# Single substitutions in a nanobody against a thiol:disulfide interchange protein

Target, a thiol:disulfide interchange protein from Bacteroidota (possibly one domain of it): MKKLFVLLIVLCCIHVYAQNRTLPDISIKDVNGVEKAIQSYATNGKISIFSFWATWCAPCKKELNNISEVYDDWKKEYGLEVIAVSIDNARNVAKVKPYVDGQAWDYEVLLDTNEEFKRAMNVQTVPFTMLVDKSGKIVYTHIGYVEGDEFNLEEEIQKIK

Starting nanobody (VHH), numbered sequentially along the chain: QVQLQESGGGLVQAGGSLRLSCAASGRTSRVQTYGWFRQAPGKEREFVATVLSINGRTVYADFVKGRFTLSRDNAKNMVYLQMNSLKPEDTAVYYCGARLSLVLSRNPEDYKYWGQGTQVTVSS

Folding the sequences together gives this model.
Amino acid sequence: MKKLFVLLIVLCCIHVYAQNRTLPDISIKDVNGVEKAIQSYATNGKISIFSFWATWCAPCKKELNNISEVYDDWKKEYGLEVIAVSIDNARNVAKVKPYVDGQAWDYEVLLDTNEEFKRAMNVQTVPFTMLVDKSGKIVYTHIGYVEGDEFNLEEEIQKIK
Amino acid sequence: QVQLQESGGGLVQAGGSLRLSCAASGRTSRVQTYGWFRQAPGKEREFVATVLSINGRTVYADFVKGRFTLSRDNAKNMVYLQMNSLKPEDTAVYYCGARLSLVLSRNPEDYKYWGQGTQVTVSS
């Protein structure tokens, strides 16, 4: 009885995680105020990397700066794009565009000011990285950042190329 | 933030051998691939060999035909090119290049960091 109940709970949790492996039906704005449908990244024929970050998040900024050093190579070789999703709230959101411009990042930058996308993906903390294949399936996630983690991310990209 | 310095070039008779070294410094932990290229006067920089830092997998240009061996020592941040059975057509400046990507590339434009080069001259 107790062992069968525990098995049923585990099976339900596995089923819920499988259902959360696709992009949500929501829209949020980019740094220029343009509305972006998140599901459009599942249908554009590209591999997508979603990087949840904030202007107050030092390890997020280090990760995105380190990825920027290889981003042109990754675009050329893998046909991918990086979408930097800011979770800066209404108080801090005005800092996002100046910071991005000052770093000369050429990422697509989305503003998740109300955390709608963060909640839909059950993201708990930043930095958080999602790798999405050309069919829109989430195939890899990573919490946090230490120097070198982008190398492990590149290994995962090579598996779905 | 990666610096590369080649050494070991010189004058050698045809059929002889040289060992080139490339010393890497700076943020070397970020380098994923190293390459050797060569450039003769008036010609474009030509691919010689490349190596993946993590596992030592190598790719050679067809003209190498087993005469050159690329190796690396990650602990010392060194890359080596052992050149045997040298021919006059091997005469060139040899350059060490580095990439921050796992993709092995034969294209010099894909390499972000370069050394100043070392001259190899093979006389008949």
């Amino acid at each position: 009885m107790k062992k069968l109940f525990v098995l049923l709970i585990v099976l339900c949790c596995i089923h819920v995680y499988a259902q959360n492996r696709t992009l949500p039906d929501i829209s949020i704005k980019d740094v220029n105020g343009v509305e972006k449908a998140i599901q459009s990244y599942a249908t554009n024929g590209k591999i997508s990397i979603f990087s949840f970050w904030a202007t107050w998040c030092a390890p997020c900024k280090k990760e995105l700066n380190n990825i920027s050093e290889v981003y042109d190579d990754w675009k050329k070789e893998y046909g991918l794009e990086v979408i930097a999703v800011s979770i800066d709230n209404a108080r801090n959101v005005a800092k996002v565009k100046p910071y991005v411009d000052g770093q000369a990042w050429d990422y697509e930058v989305l503003l998740d000011t109300n955390e709608e996308f963060k909640r839909a993906m059950n993201v708990q903390t930043v930095p958080f990285t999602m790798l999405v294949d050309k069919s829109g399936k989430i195939v890899y996630t990573h919490i946090g950042y230490v120097e070198g983690d982008e190398f492990n991310l590149e290994e995962e990209i090579q598996k779905i190329k | 933030q990666v610096q590369l310095q080649e050494s070991g070039g010189g004058l050698v008779q045809a059929g002889g051998s040289l060992r080139l070294s490339c010393a890497a410094s700076g943020r070397t932990s970020r380098v994923q691939t190293y390459g050797w290229f060569r450039q003769a006067p008036g010609k474009e920089r030509e691919f010689v060999a490349t190596v993946l830092s993590i596992n030592g997998r190598t790719v050679y240009a067809d003209f190498v035909k087993g005469r050159f061996t690329l190796s690396r020592d990650n602990a010392k941040n060194m890359v080596y090119l052992q050149m045997n059975s040298l021919k006059p057509e091997d005469t060139a400046v040899y350059y060490c290049g580095a990439r921050l990507s796992l993709v092995l590339s034969r294209n010099p434009e894909d390499y972000k960091y370069w050394g100043q080069g070392t001259q190899v001259t093979v006389s008949s």

Nothing here is measured in a laboratory; every structure and every effect is a computed prediction.

## Q32M

The Q32M variant is predicted to bind the target less strongly than the starting design, which remains the baseline. In CDR1 of the binder, Q32 lies against target F151. Methionine is similar in length and might be expected to suit an aromatic neighbor, but the variant has no reliably modelled binding mode. The polar amide may matter to the loop, although there are no contacts to confirm this.

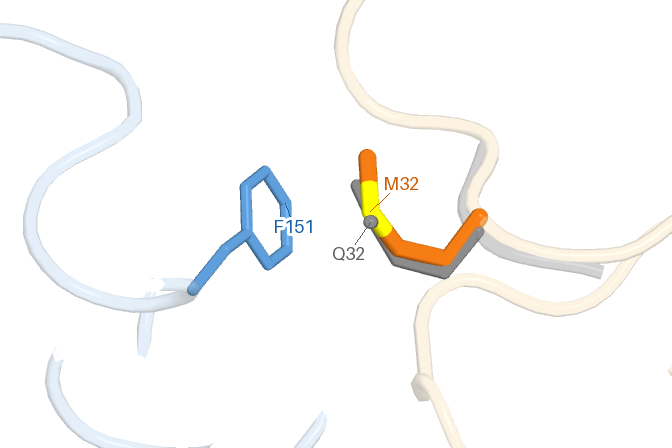
Binder substitution Q32M beside target F151, with the old side chain in gray, the new one in orange and the target in blue. Here and below, any dashes link polar atoms that lie close in one sampled model; the text follows the consensus of the predictions, so the two can differ.

## L102I

L102I, in CDR3 of the binder, is predicted to favor binding and becomes part of the baseline. Both leucine and isoleucine rest against target F151, E154, E155 and Q158, and both form a backbone hydrogen bond to E154. The unchanged contacts do not explain the gain. Isoleucine branches closer to the backbone, which may improve the fit against this helix or steady the loop.

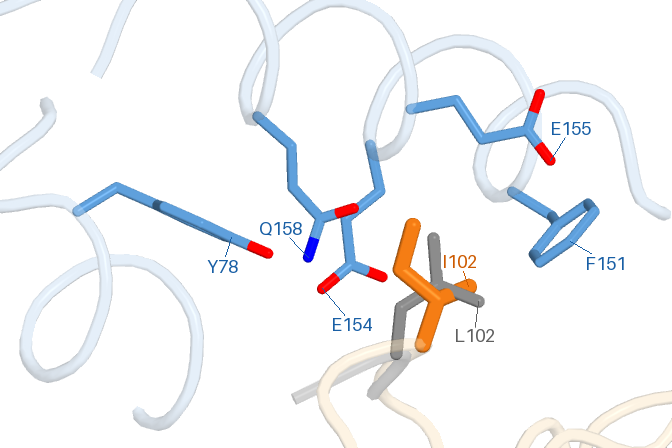
Binder substitution L102I with target Y78, F151, E154, E155 and Q158.

## I54K

Taken on its own, I54K appears to favor binding in the prediction, and the baseline becomes L102I/I54K. This CDR2 residue touches target F151 in the starting design but has no persistent contact once L102I is present. Lysine forms a salt bridge with target E155. The benefit probably comes from replacing a little-used hydrophobic group with a long, positive side chain that reaches the acidic surface.

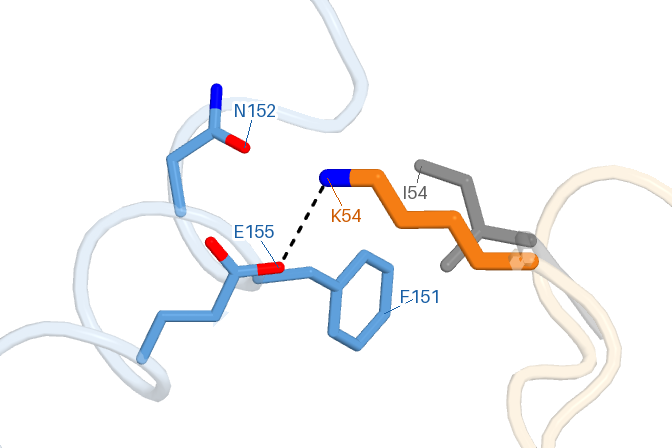
Binder substitution I54K with target F151, N152 and E155.

## I102F

Should the binder carry I102F, its predicted affinity falls sharply, so I102 is retained. In the current baseline, this isoleucine sits against target E154, E155 and Q158, with its backbone hydrogen-bonded to E154. With phenylalanine, the complex cannot be modelled with confidence. A rigid aromatic ring may be too bulky for the site, which would mean that hydrophobicity alone is insufficient here.

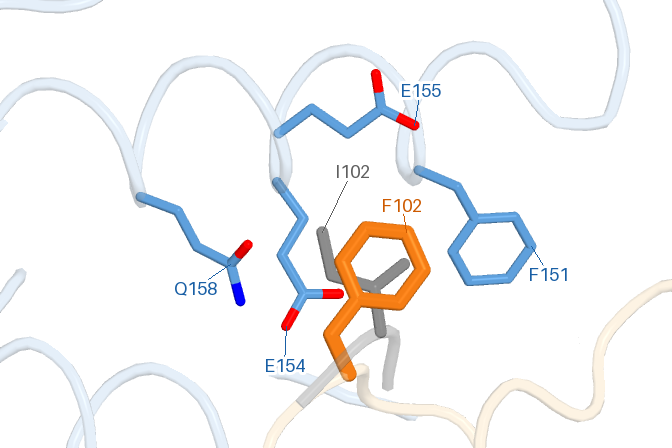
Binder substitution I102F with target F151, E154, E155 and Q158.

## I102S

Relative to the baseline, I102S is computed to bind far more weakly and is not adopted. Serine keeps the backbone hydrogen bond to target E154 and adds hydrogen bonds to E154 and Q158, while binder V103 gains contact with target Y78. However, the packing of isoleucine against target E154, E155 and Q158 disappears. Although these residues are polar, their side chains contain carbon stretches, and covering these seems more valuable than forming hydrogen bonds that compete with water.

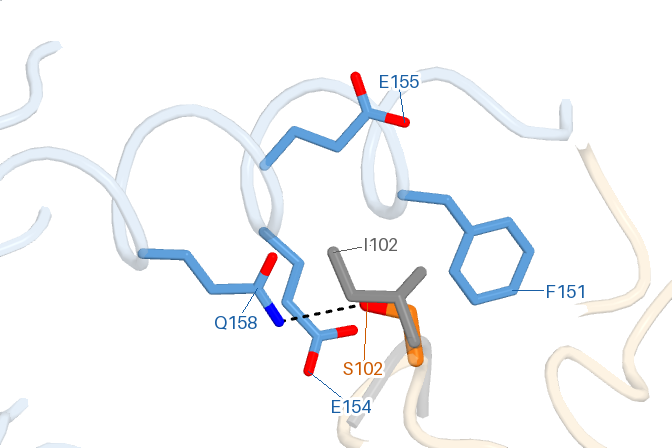
Binder substitution I102S with target F151, E154, E155 and Q158.

## S101I

The S101I variant is expected to bind far more strongly, and the baseline becomes L102I/I54K/S101I. In CDR3, serine forms a hydrogen bond with target E154. Isoleucine gives up that bond and settles against V70, D73, W74 and E77 on another target helix. The neighboring binder residue I102 also adjusts, gaining contact with target F151 and a backbone hydrogen bond to Q158 while losing its packing on E155 and Q158.

The likely source of the gain is burial of the nonpolar patch formed by target V70 and W74, which the small serine leaves unused.

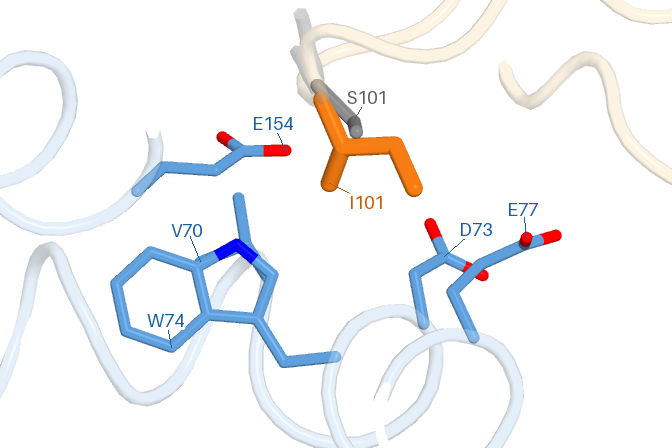
Binder substitution S101I with target V70, D73, W74, E77 and E154.

## N107K

When binding is assessed for N107K, the variant is predicted to bind about as strongly as the baseline, and N107 is kept. Neither asparagine nor lysine at this CDR3 position maintains contact with the target. Unlike binder K54, the new lysine finds no acidic partner, suggesting that added positive charge is of little use unless it is suitably placed.

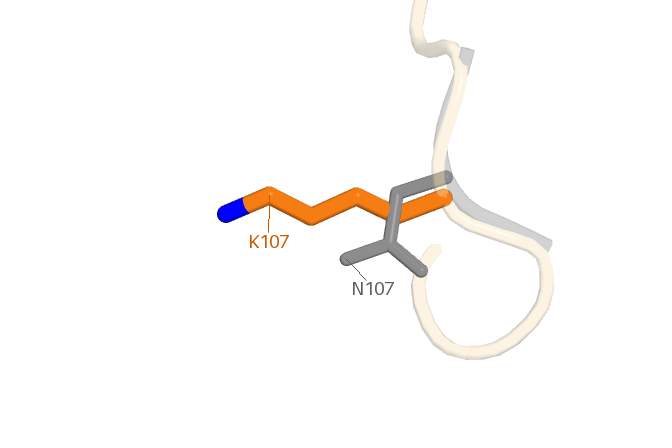
Binder substitution N107K, with no target residue close enough to be drawn.

## L100N

Within CDR3, L100N is predicted to disfavor binding, leaving the baseline unchanged. Leucine lies against target E69, whereas asparagine only grazes target V70, F151 and E154. Elsewhere, binder K112 loses its hydrogen bond to the backbone of target E69, and binder K54 gains packing on target E155. A shorter, polar side chain probably fills the space beside the target less effectively than leucine.

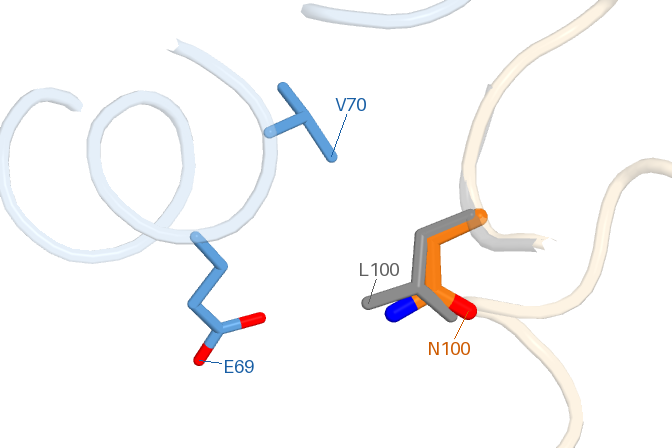
Binder substitution L100N with target E69 and V70.

## I101Y

By itself, I101Y appears strongly unfavorable to predicted binding, and I101 stays. Isoleucine fits against target V70, D73, W74 and E77, but the tyrosine variant yields no dependable placement on the target. An aromatic ring could in principle pair with W74. The result instead suggests that the site has too little room for a large, flat side chain.

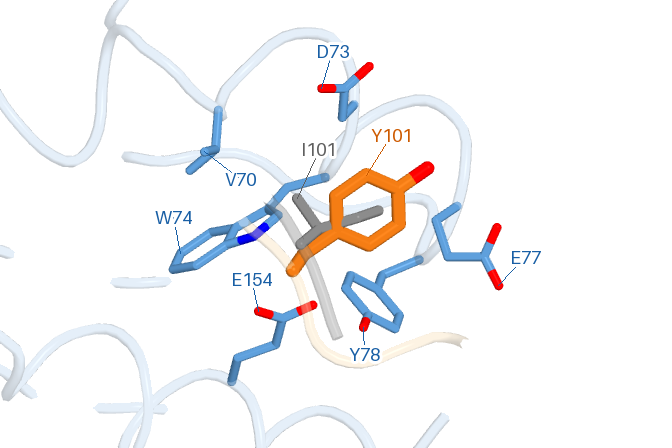
Binder substitution I101Y with target V70, D73, W74, E77, Y78 and E154.

## R27Y

With R27Y in the binder, affinity is expected to fall, so the substitution is discarded. In CDR1, R27 forms a hydrogen bond with target N66 and salt bridges with E69 and E147. Tyrosine makes no lasting contact. Its hydroxyl can donate a hydrogen bond, but it lacks the positive charge and flexible reach that presumably let arginine engage this acidic cluster.

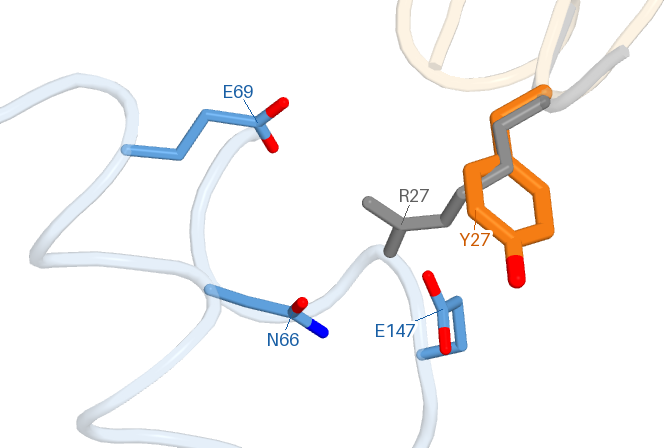
Binder substitution R27Y with target N66, E69 and E147.

## L100P

Compared with the baseline, L100P is modelled as a weaker binder and is not carried forward. Proline contacts target V70 in place of E69, and the changes extend beyond this position. Binder R30 loses its packing on target N66 and its salt bridge with E147, and binder I101 loses contact with target E77. Binder S29 gains a hydrogen bond to target E147. The short proline ring constrains the backbone and may shift how both CDR3 and CDR1 meet the target.

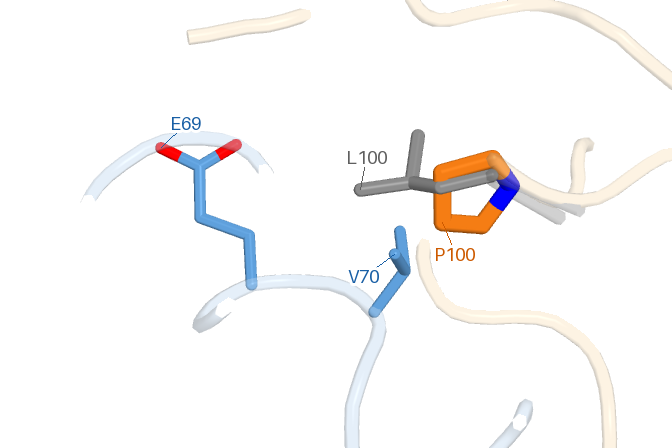
Binder substitution L100P with target E69 and V70.

## R30L

The R30L variant probably binds far less strongly, according to the prediction, and R30 is retained. This CDR1 arginine forms salt bridges with target E69, E147 and E150, hydrogen-bonds to the backbone of N66, and lies against N66 and F151. Leucine preserves only the F151 contact, and binder L100 also loses its packing on target E69.

The large loss is consistent with R30 acting as an anchor. Its carbon chain can rest on the aromatic ring while its charged tip engages the surrounding glutamates, and leucine can supply only the first of these functions.

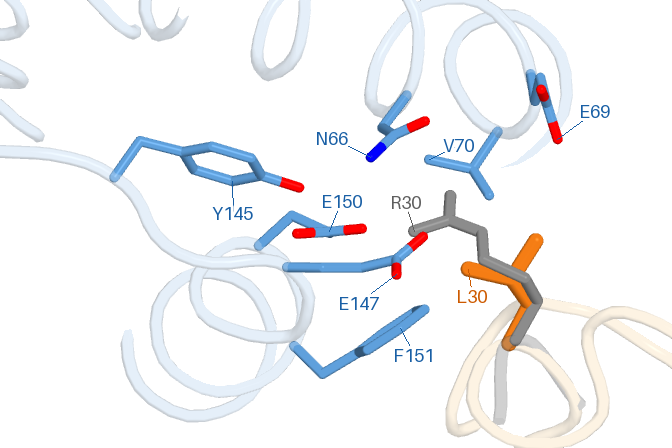
Binder substitution R30L with target N66, E69, V70, Y145, E147, E150 and F151.

## L100Y

For the L100Y variant, computed binding is about as strong as for the baseline, which keeps L100. Leucine's packing on target E69 gives way to glancing contacts with E69, V70, F151 and E154. Binder Q1 gains a hydrogen bond to target E69, and binder K112 exchanges its hydrogen bond to the E69 backbone for a salt bridge with target D73. Binder R27 loses its salt bridge with target E147.

These changes may offset one another. Together with L100N and L100P, the result suggests that this position tolerates a larger side chain better than a smaller one.

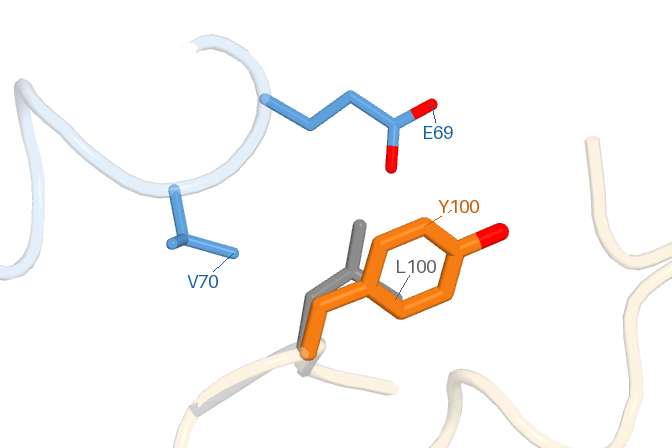
Binder substitution L100Y with target E69 and V70.

## I101L

I101L, in the binding region of CDR3, has an unfavorable predicted influence on binding and is not adopted. Leucine keeps the contacts with target V70, D73, W74 and E77 and also reaches E154. Binder Y113 gains a hydrogen bond to target E69. The added contacts do not account for the decline. Since the two residues are isomers, shape is the likely distinction, with isoleucine's branch near the backbone better suited to the site or the loop.

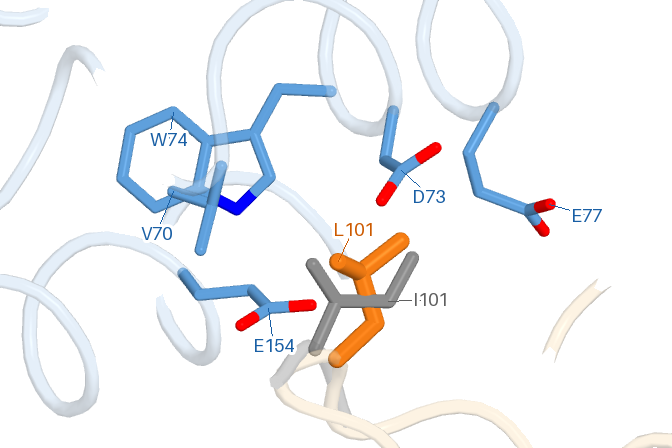
Binder substitution I101L with target V70, D73, W74, E77 and E154.

## I102V

Considered alone, I102V appears to weaken modelled binding, so the baseline retains I102. Valine, like isoleucine, lies against target F151 and E154 and forms backbone hydrogen bonds to E154 and Q158, so the contacts reveal no cause. It has the same branching but is one carbon shorter, and may bury less surface. Given the leucine, phenylalanine and serine results, both size and shape seem to matter here.

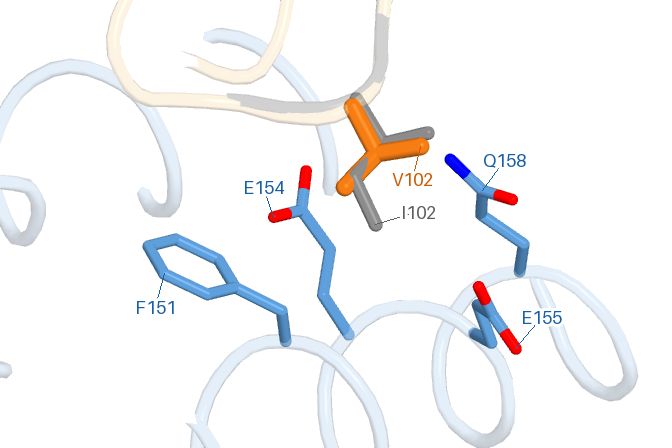
Binder substitution I102V with target F151, E154, E155 and Q158.

## I101R

If the binder carries I101R, its predicted affinity drops steeply, and the baseline is again unchanged. Like isoleucine, arginine lies against target V70, D73 and W74. It also packs on E154, forms salt bridges with E77 and E154, and hydrogen-bonds to Y78. Binder I102 gains contact with target E155 but loses its backbone hydrogen bond to Q158, and binder V103 loses contact with target E77.

The new salt bridges evidently do not compensate. Confining a long, charged side chain here may carry a high desolvation cost and displace the neighboring CDR3 residues.

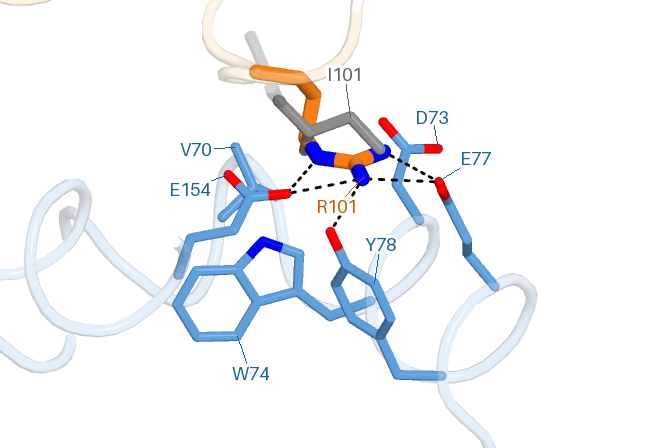
Binder substitution I101R with target V70, D73, W74, E77, Y78 and E154.

## Y113K

Against the baseline, Y113K is computed to be roughly equivalent in binding, and Y113 is kept. This tyrosine at the end of CDR3 only brushes target E69, and lysine makes no sustained contact. The adjacent binder K112 trades its hydrogen bond to the backbone of target E69 for a salt bridge with target D73. Position 113 appears too peripheral for the added charge to matter.

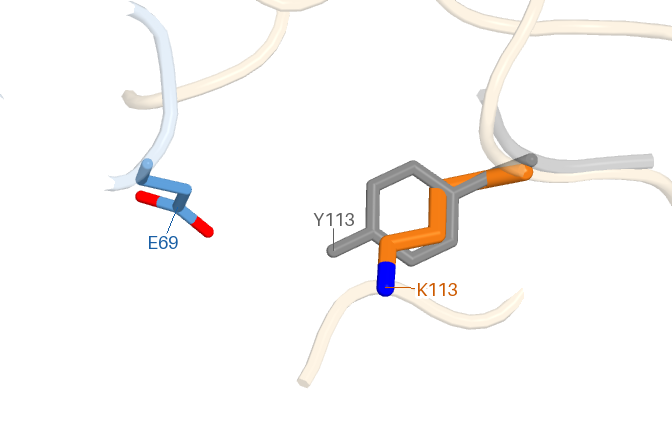
Binder substitution Y113K with target E69.

## S29M

The S29M variant is expected to bind about as strongly as the baseline and is not carried forward. In CDR1, S29 makes only marginal contact with target F151, and methionine has no stable contact at all. The longer nonpolar side chain apparently finds no target surface to cover.

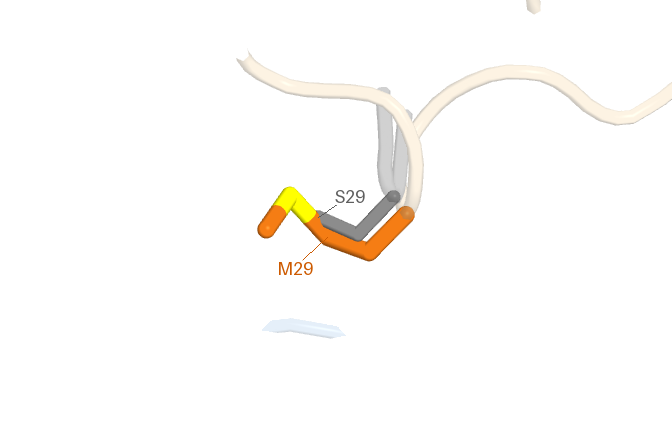
Binder substitution S29M, with no target residue close enough to be drawn.

## Final design and target preferences

The best design is L102I/I54K/S101I. It is predicted to bind far more strongly than the starting nanobody, and its interface is modelled with confidence.

Final sequence: QVQLQESGGGLVQAGGSLRLSCAASGRTSRVQTYGWFRQAPGKEREFVATVLSKNGRTVYADFVKGRFTLSRDNAKNMVYLQMNSLKPEDTAVYYCGARLIIVLSRNPEDYKYWGQGTQVTVSS

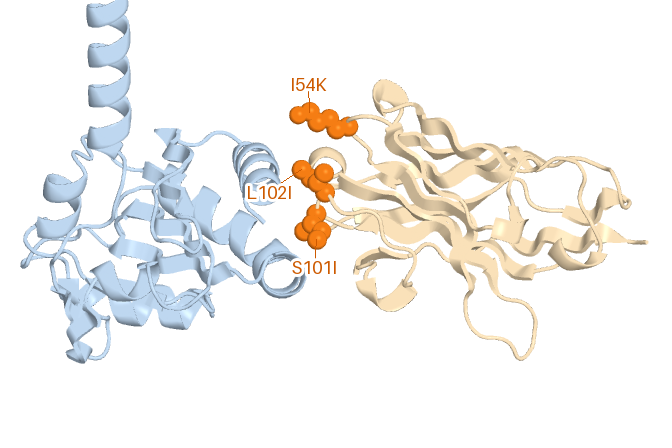
The whole final complex, with the target in pale blue, the binder in pale orange and the side chains that differ from the start as orange spheres.

The predictions favor a binder that combines closely fitted aliphatic side chains with well-placed positive charges. In CDR3, isoleucine is the preferred residue among those tried at both 101 and 102. Binder I101 covers target V70, D73, W74 and E77 and gives the largest computed gain. Binder I102 rests on target F151 and E154, with backbone hydrogen bonds to E154 and Q158. Binder position 100, beside target E69, favors a sizeable side chain, either leucine or tyrosine, and position 32 favors glutamine over methionine against target F151.

Positive charge is favored where it meets the target's glutamates: binder R30 at E69, E147 and E150, binder R27 at E69 and E147, and binder K54 at E155. The modelled interface also includes binder R99 and V103 at target E77, binder D110 at target K76, and binder K112 at the backbone of target E69. These positions are untested, and D110 also lies close to the like charge of target E77.

The predictions argue against aromatic residues or serine at binder positions 101 and 102, arginine at 101, asparagine or proline at 100, and loss of either R27 or R30. Even the conservative I101L and I102V are unfavorable, while the substitutions tried at the peripheral positions 29, 107 and 113 offer no clear benefit. At 101 and 102, the predictions favor a close nonpolar fit over additional hydrogen bonds or salt bridges.